Nanobody swaps against the helical face of NuMA

The target is nuclear mitotic apparatus protein 1 (NuMA) from Simiiformes, a protein that helps organise the poles of the mitotic spindle; the sequence used here may be a single domain of it. The site is mostly helical, and it poses a mixed chemical problem. Greasy side chains, including leucines, valines and a tryptophan, lie among lysines, arginines and acids, so a binder has to cover the hydrophobic patches without stranding charges or crowding the helices. The binder is a nanobody that meets this surface with all three of its CDR loops and part of its framework.

Both the structures and the outcomes on this page come from a prediction model, not from experiments, so whether any of these designs really binds is unknown. Each trial is compared with the parent, meaning the best design so far. Residues are numbered sequentially along each chain shown, not by an antibody scheme.

Target sequence: MTIHATRGAALLSWVNSLHVADPVEAILQLQDCSIFIKIIDRIHGTEEGQQILQQPVPERLDFVCSFLQKNRKHPSSPECLVSAQKVLEGSELELAKMTMLLLYHSTVSSKSPRDWEQFEYKIQAELAVILKFVLDHEDGLNLNEDLENFLQKAQGRVGAQENCVVK

Starting nanobody, the first parent: QVQLQESGGGLVQAGGSLRLSCVASGRNVSDFANVWFRQAPGKERKFVAAIVTGLLLYAESVKGRFTISRDNAKNTVHLQMNSLKPEDTAVYYCHSVSTETDEEYWGKGTQVTVSS

This is the structural model for those sequences.
């Protein structure tokens, strides 16, 4: 259940930059899905989420999970990207995965990612890394596993010259 | 070892165009998220544009005027800058970040000066 600290911080910074709610300090604070639903409304340019926000958390979660599954590159894939049970149990990994996917969908929408100009360059670089990962793996058969492994990667930065990855 | 070298900067009148290039050595530019930043005197470094796989991102202030692109055969990232304004005056830096190795690299920068 350990989220890569830099990736977690970048995701929270992005969420807070949208100013759809009071700032959150931890990924677990996203568990009630209210912020996720507001992000989805921004992506669509609608207010459909306003009625869903009045519903219990399981209903909100169903709404968010349907959006993520329906809008994936291969929506007919049998792989479920998000486990509602894990979210309800307080899985930070599952919430981070949802946040990562919403970052991707928000960024590819027709609405400008103007929020990027406000970030310090380290956050911008990490958000670019996160987006590249989603883009490079969205066609894959094991997207869920790939996203989870990426988010749990704990390795700190090593000298760039010493990180020669065997292909 | 990756090295990034910018070129194409210079002095141009408002309304003019410049094309910046960032040539990488050592590894393929497609292995990285590639970003252009700019820094005006006395200001913080600011995002300009990024190419992330096939996704193109632009700062609102340059959208519609600047185009980022990648030429994998020449291992180069370009920034085409049209309809330049005095506010675009800055040193432009290319920046590359890898997801696999947590590597990041910066170029030395190229000066762009837009006169009114």
């Amino acid at each position: 259940m350990t989220i890569h600290a830099t990736r977690g911080a970048a995701l929270l910074s992005w969420v807070n930059s949208l100013h759809v709610a009071d700032p959150v300090e931890a990924i677990l604070q996203l568990q009630d899905c209210s912020i996720f639903i507001k992000i989805i409304d921004r992506i669509h340019g609608t207010e459909e989420g306003q009625q869903i926000l009045q519903q219990p958390v399981p209903e909100r979660l169903d709404f968010v999970c349907s959006f993520l599954q329906k809008n994936r590159k291969h929506p007919s894939s049998p792989e479920c990207l998000v486990s509602a049970q894990k979210v309800l149990e307080g899985s930070e990994l599952e919430l981070a995965k949802m946040t990562m996917l919403l970052l991707y969908h928000s960024t590819v929408s027709s609405k400008s990612p103007r929020d990027w100009e406000q970030f310090e360059y380290k956050i911008q670089a990490e958000l670019a890394v996160i987006l590249k990962f989603v883009l490079d793996h969205e066609d894959g058969l094991n997207l869920n596993e790939d996203l989870e492994n990426f988010l749990q990667k704990a390795q700190g930065r090593v000298g760039a010259q010493e990180n020669c990855v065997v292909k | 070892q990756v090295q990034l070298q910018e070129s194409g900067g210079g002095l141009v009148q408002a309304g003019g165009s410049l094309r910046l290039s960032c040539v990488a050595s050592g590894r393929n530019v497609s292995d990285f998220a590639n970003v252009w930043f700019r820094q005006a005197p006395g200001k913080e470094r600011k995002f300009v544009a990024a190419i992330v796989t096939g996704l193109l991102l632009y700062a609102e202030s340059v959208k519609g005027r600047f185009t980022i692109s990648r030429d994998n055969a020449k291992n180069t990232v370009h920034l085409q800058m049209n309809s330049l304004k005095p506010e675009d005056t800055a040193v432009y830096y290319c920046h590359s970040v890898s997801t696999e190795t947590d590597e990041e690299y910066w170029g030395k920068g190229t000066q762009v000066t837009v006169s009114s």

Trial 1 makes two swaps, phenylalanine 32 to tryptophan in CDR1 and threonine 53 to histidine in CDR2. In the parent, Phe32 only grazes the target's Lys132, while Thr53 sits against Leu135 and hydrogen-bonds to Asp136. In the double variant, recognition of the target is predicted to be much poorer than in the parent, which stays. His53 keeps both of Thr53's contacts, but the binder shifts: Ala33 loses Ala128 and Val52 loses Leu131. The larger aromatic rings may not fit the original placement, though the trial cannot say which one matters.

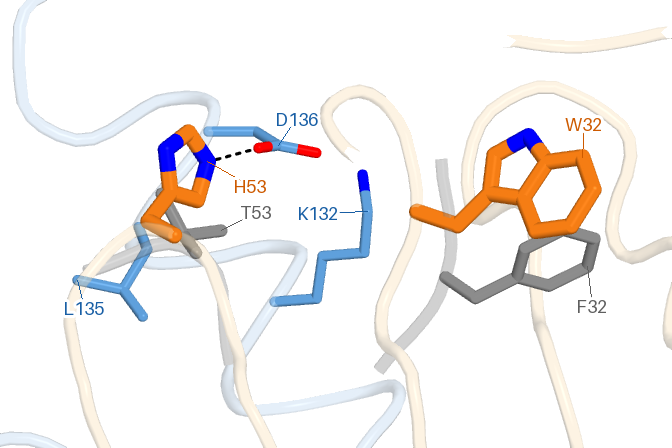
Phenylalanine 32 to tryptophan and threonine 53 to histidine, with the old side chains gray, the new ones orange and the target's Lys132, Leu135 and Asp136 blue. Only one of the repeated predictions is pictured each time, with dashes for its possible hydrogen bonds; the description keeps to bonds found in a majority of the models.

Trial 2 is a single swap, threonine 53 to tryptophan. The residue replaced is the same small, polar one, touching Leu135 and hydrogen-bonded to Asp136. Under this swap, the interface with the target is predicted to become much weaker, and the parent stays. The model finds no placement it trusts, so there are no new contacts to read. A likely reason is bulk: tryptophan is far larger than threonine.

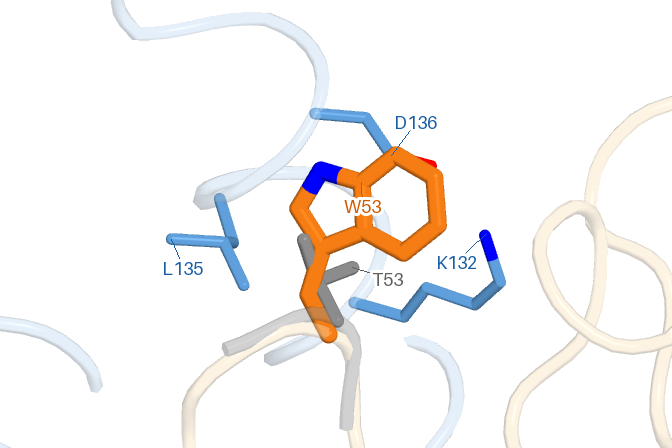
Threonine 53 to tryptophan, near the target's Lys132, Leu135 and Asp136.

Trial 3 pairs phenylalanine 32 to leucine with aspartate 102 to glycine in CDR3. Phe32 again has only a marginal contact with Lys132, and Asp102 lies against the target's Arg157. Seemingly, the variant's predicted affinity for the target is lower than the parent's, so the parent stays. Leu32 is as marginal as Phe32 was, Gly102 holds nothing steadily, and the binder shifts. Glycine has no side chain to offer the arginine, which may be part of the cost.

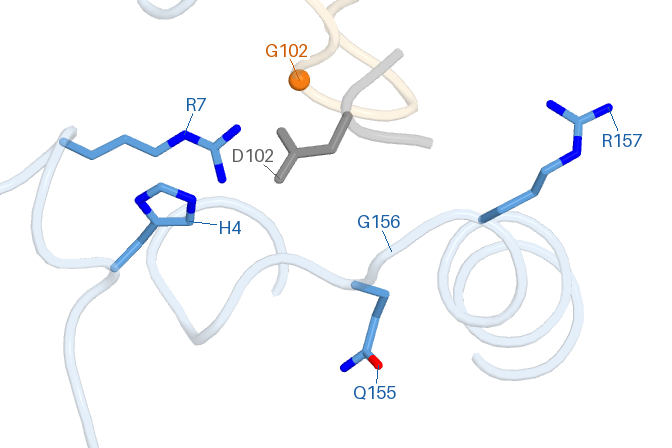
Aspartate 102 to glycine, near the target's His4, Arg7, Gln155, Gly156 and Arg157.

Trial 4 changes two CDR2 residues, valine 52 to alanine and leucine 56 to proline. Val52 rests on Leu131, Lys132 and Leu135; Leu56 has no steady contact. In this variant, recognition of the target is predicted to be improved over the parent, and both swaps carry forward. Ala52 keeps Leu131 and Lys132 but gives up Leu135, while Ala33 now reaches Val129 and Leu57 reaches Leu131. The smaller side chain may let its neighbours settle closer, but Pro56 came along too and its share is unknown.

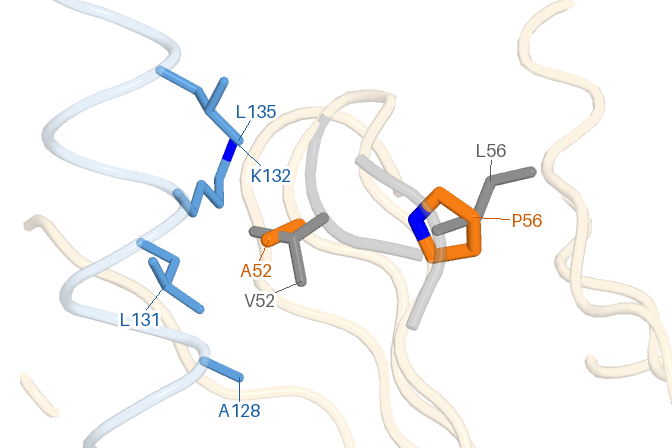
Valine 52 to alanine and leucine 56 to proline, near the target's Ala128, Leu131, Lys132 and Leu135.

Trial 5 swaps alanine 33 to methionine and alanine 52 to glutamate. In the new parent, Ala33 lies on Ala128 and Val129, and Ala52 on Leu131 and Lys132. Under these swaps, the interface with the target is predicted to become much weaker, and the parent stays. No trustworthy placement emerges. Both new side chains are much larger than alanine, and glutamate also brings a charge next to Leu131; either could be to blame.

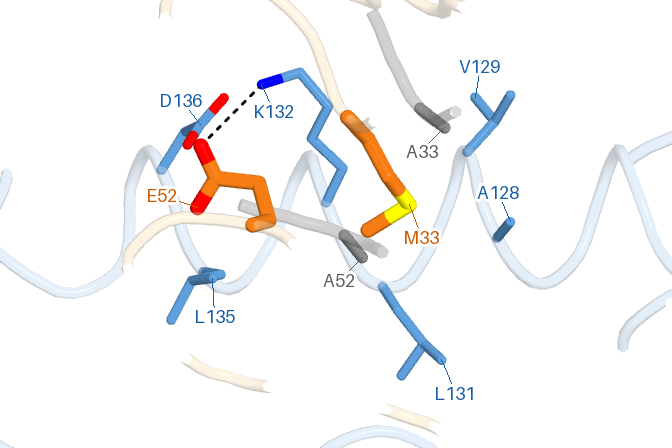
Alanine 33 to methionine and alanine 52 to glutamate, near the target's Ala128, Val129, Leu131, Lys132, Leu135 and Asp136.

Trial 6 swaps alanine 52 to glycine and glutamate 104 to aspartate. Ala52 covers Leu131 and Lys132, and Glu104, in CDR3, forms a salt bridge with the target's Lys122. Seemingly, the variant's predicted affinity for the target is much lower than the parent's, and the parent stays. Again the model settles on no reliable placement. Glycine removes a small greasy contact, and aspartate keeps the charge on a shorter side chain; the trial does not separate the two.

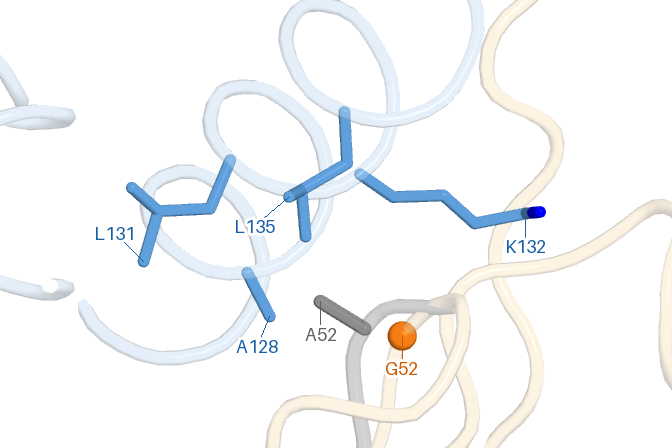
Alanine 52 to glycine, near the target's Ala128, Leu131, Lys132 and Leu135.

Trial 7 makes three CDR2 swaps: alanine 50 to leucine, leucine 55 to phenylalanine and alanine 59 to glutamine. Ala50 scarcely meets Ala128, Leu55 nestles against Val108 and Leu135, and Ala59 lies on Glu117. In the triple variant, recognition of the target is predicted to be poorer than in the parent, which stays. Leu50 gains Trp116 and Ala128, and Phe55 and Gln59 keep their predecessors' partners. Yet the binder shifts, and Ala52 loses Leu131, Thr53 loses Leu135 and Leu57 loses Trp116. The added bulk may displace the rest of the loop.

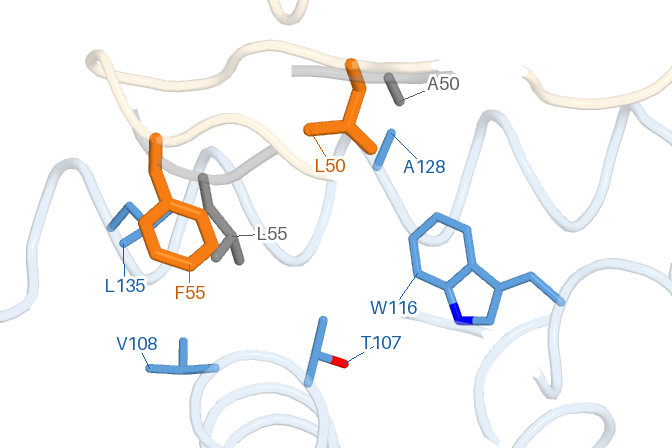
Alanine 50 to leucine and leucine 55 to phenylalanine, near the target's Thr107, Val108, Trp116, Ala128 and Leu135.

Trial 8 is glutamate 100 to arginine, in CDR3. Glu100 hydrogen-bonds to the target's Lys153 through its backbone. Under this swap, the interface with the target is predicted to become neither clearly stronger nor clearly weaker, and the parent stays. Arg100 holds no steady contact, as might be expected of a positive charge near a lysine. The lost bond seems to have counted for little.

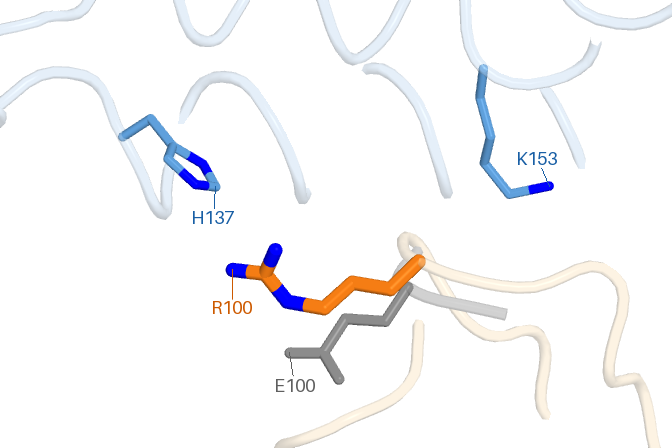
Glutamate 100 to arginine, near the target's His137 and Lys153.

Trial 9 is serine 30 to arginine, in CDR1. Ser30 hydrogen-bonds to Lys132 through its backbone. Seemingly, the variant's predicted affinity for the target is about the same as the parent's, and the parent stays. Arg30 makes the same backbone bond. Because that bond does not use the side chain, the swap plausibly leaves it alone.

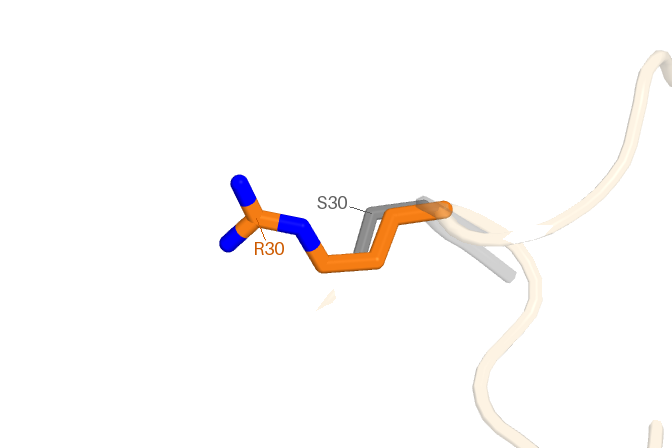
Serine 30 to arginine, with no target residue close enough to be drawn.

Trial 10 combines phenylalanine 32 to threonine, threonine 53 to lysine and aspartate 102 to tyrosine. Phe32 is still marginal at Lys132, Thr53 has its Leu135 and Asp136 contacts, and Asp102 now forms a salt bridge with the target's Arg7. In this variant, recognition of the target is predicted to be much poorer than in the parent, which stays. Lys53 touches Leu135 and Asp136 and its side chain hydrogen-bonds to the backbone of Leu135; Tyr102 lies on Arg7, Phe150 and Gln155. These contacts come with a shifted binder. Losing the negative charge opposite Arg7 may contribute, but three swaps are entangled.

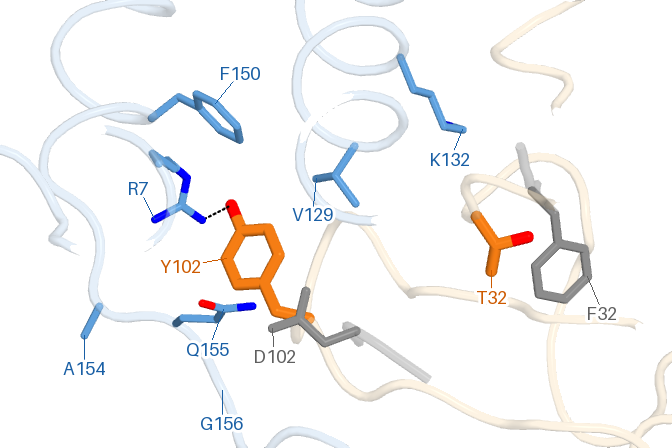
Phenylalanine 32 to threonine and aspartate 102 to tyrosine, near the target's Arg7, Val129, Lys132, Phe150, Ala154, Gln155 and Gly156.

Trial 11 is leucine 57 to isoleucine, in CDR2. Leu57 sits on Trp116 and Leu131. Under this swap, the interface with the target is predicted to become stronger, and Ile57 carries forward. It keeps both partners and adds Pro113. The two side chains are equally greasy, so the gain probably comes from isoleucine's different shape.

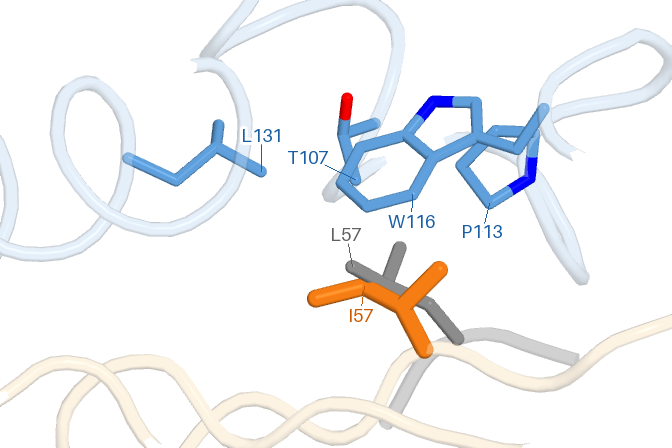
Leucine 57 to isoleucine, near the target's Thr107, Pro113, Trp116 and Leu131.

Trial 12 repeats glutamate 100 to arginine on the new parent, where Glu100 forms a salt bridge with Lys153. Seemingly, the variant's predicted affinity for the target is about the same as the parent's, and the parent stays. Arg100 again has no steady partner. Even a charge pair at this spot appears to add little.

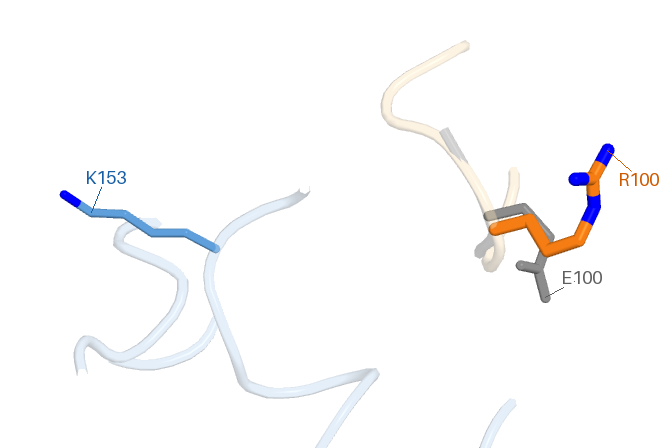
Glutamate 100 to arginine on the later parent, near the target's Lys153.

Trial 13 is leucine 55 to tryptophan. Leu55 fills the space between Val108 and Leu135. In this variant, recognition of the target is predicted to be poorer than in the parent, which stays. Trp55 holds Val108 but loses Leu135. The larger ring system probably cannot serve both residues as leucine does.

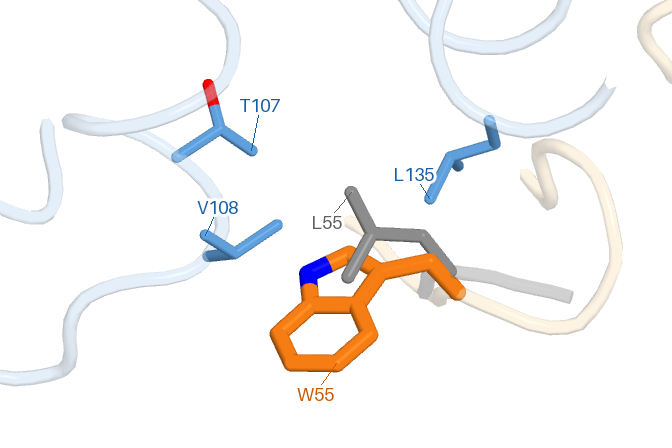
Leucine 55 to tryptophan, near the target's Thr107, Val108 and Leu135.

Trial 14 joins glycine 54 to aspartate, valine 97 to glutamine and glutamate 100 to arginine. Gly54 has no steady contact, Val97 rests on Val129, and Glu100 has its salt bridge with Lys153. Under these swaps, the interface with the target is predicted to become stronger, and all three carry forward. Gln97 stays on Val129 and adds a hydrogen bond to Glu126, and Glu104 gains one to Tyr121. Asp54 and Arg100 touch nothing steadily. Since Arg100 alone changes little, Gln97's polar group is a plausible source of the gain, though Asp54 is never tested apart.

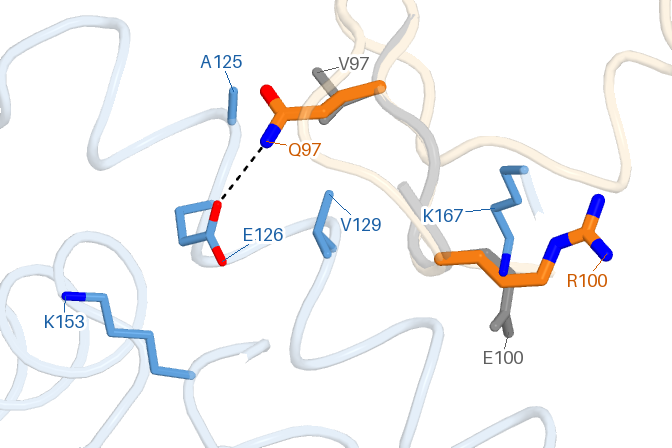
Valine 97 to glutamine and glutamate 100 to arginine, near the target's Ala125, Glu126, Val129, Lys153 and Lys167.

Trial 15 swaps aspartate 31 to glutamate, phenylalanine 32 to leucine and serine 98 to histidine. Asp31 and Phe32 barely meet Lys132, and Ser98 barely meets Val129. Seemingly, the variant's predicted affinity for the target is about the same as the parent's, and the parent stays. Glu31 and Leu32 remain marginal, and His98 has no steady contact. Asp102 now lies near Glu126, a pairing of like charges, but with no visible penalty overall. Swaps at such peripheral positions may simply have little to disturb.

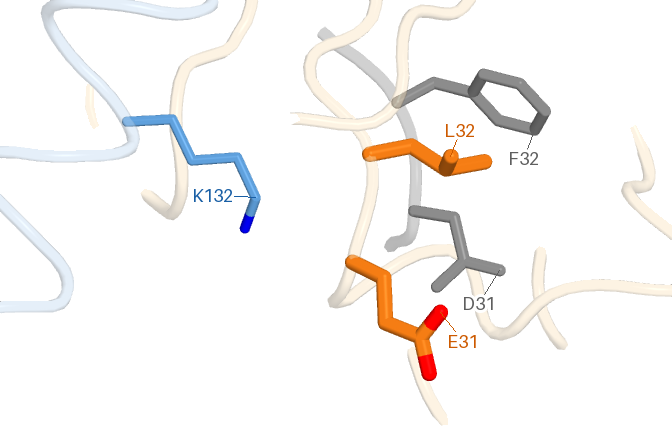
Aspartate 31 to glutamate and phenylalanine 32 to leucine, near the target's Lys132.

The best design overall is therefore the parent from trial 14. It differs from the start by Ala52, Asp54, Pro56, Ile57, Gln97 and Arg100, and is predicted to bind far better than the start.

Final nanobody: QVQLQESGGGLVQAGGSLRLSCVASGRNVSDFANVWFRQAPGKERKFVAAIATDLPIYAESVKGRFTISRDNAKNTVHLQMNSLKPEDTAVYYCHSQSTRTDEEYWGKGTQVTVSS

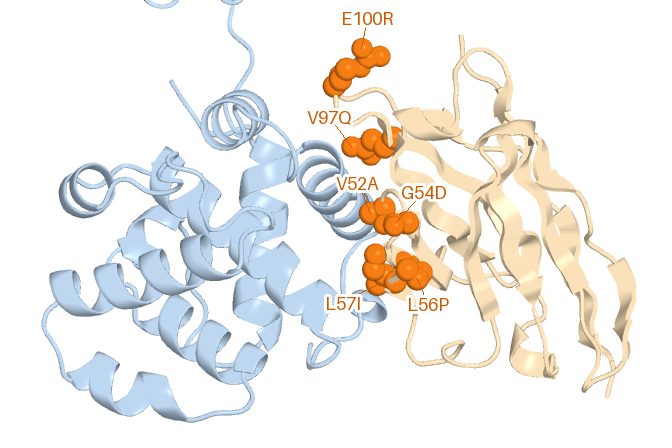
The whole final complex, with the target pale blue, the binder pale orange and the side chains that differ from the start as orange spheres.

What this target wants, as far as the predictions go, is a compact, greasy CDR2 flanked by well-placed polar groups. They favor leucine at 55 against Val108 and Leu135, isoleucine at 57 against Trp116 and Leu131, and a small alanine at 52 on Leu131 and Lys132. Threonine suits 53, where it touches Leu135 and hydrogen-bonds to Asp136. Tryptophan fares worse at both 53 and 55 when tested alone. Glycine or glutamate at 52, and histidine or lysine at 53, appear only in poorer combinations, so the case against them is weaker.

In CDR1, alanine 33 fits closely on Ala128 and Val129, and methionine there is best treated with caution. In CDR3, the predictions favor glutamine at 97, which reaches both Val129 and Glu126, and glutamate at 104, which pairs with Lys122 and Tyr121. An acid at 102 looks useful beside the target's His4 and Arg7, although glycine and tyrosine were tried there only alongside other swaps. The framework's Phe37 and Trp106 cover Tyr121, while Phe47 covers Trp116 and Gln124; none of these was varied. Positions 30 and 100 tolerate arginine, so they offer freedom rather than grip. The main things to avoid are extra bulk in CDR2 and trading away a contact that already satisfies both a greasy and a polar neighbour.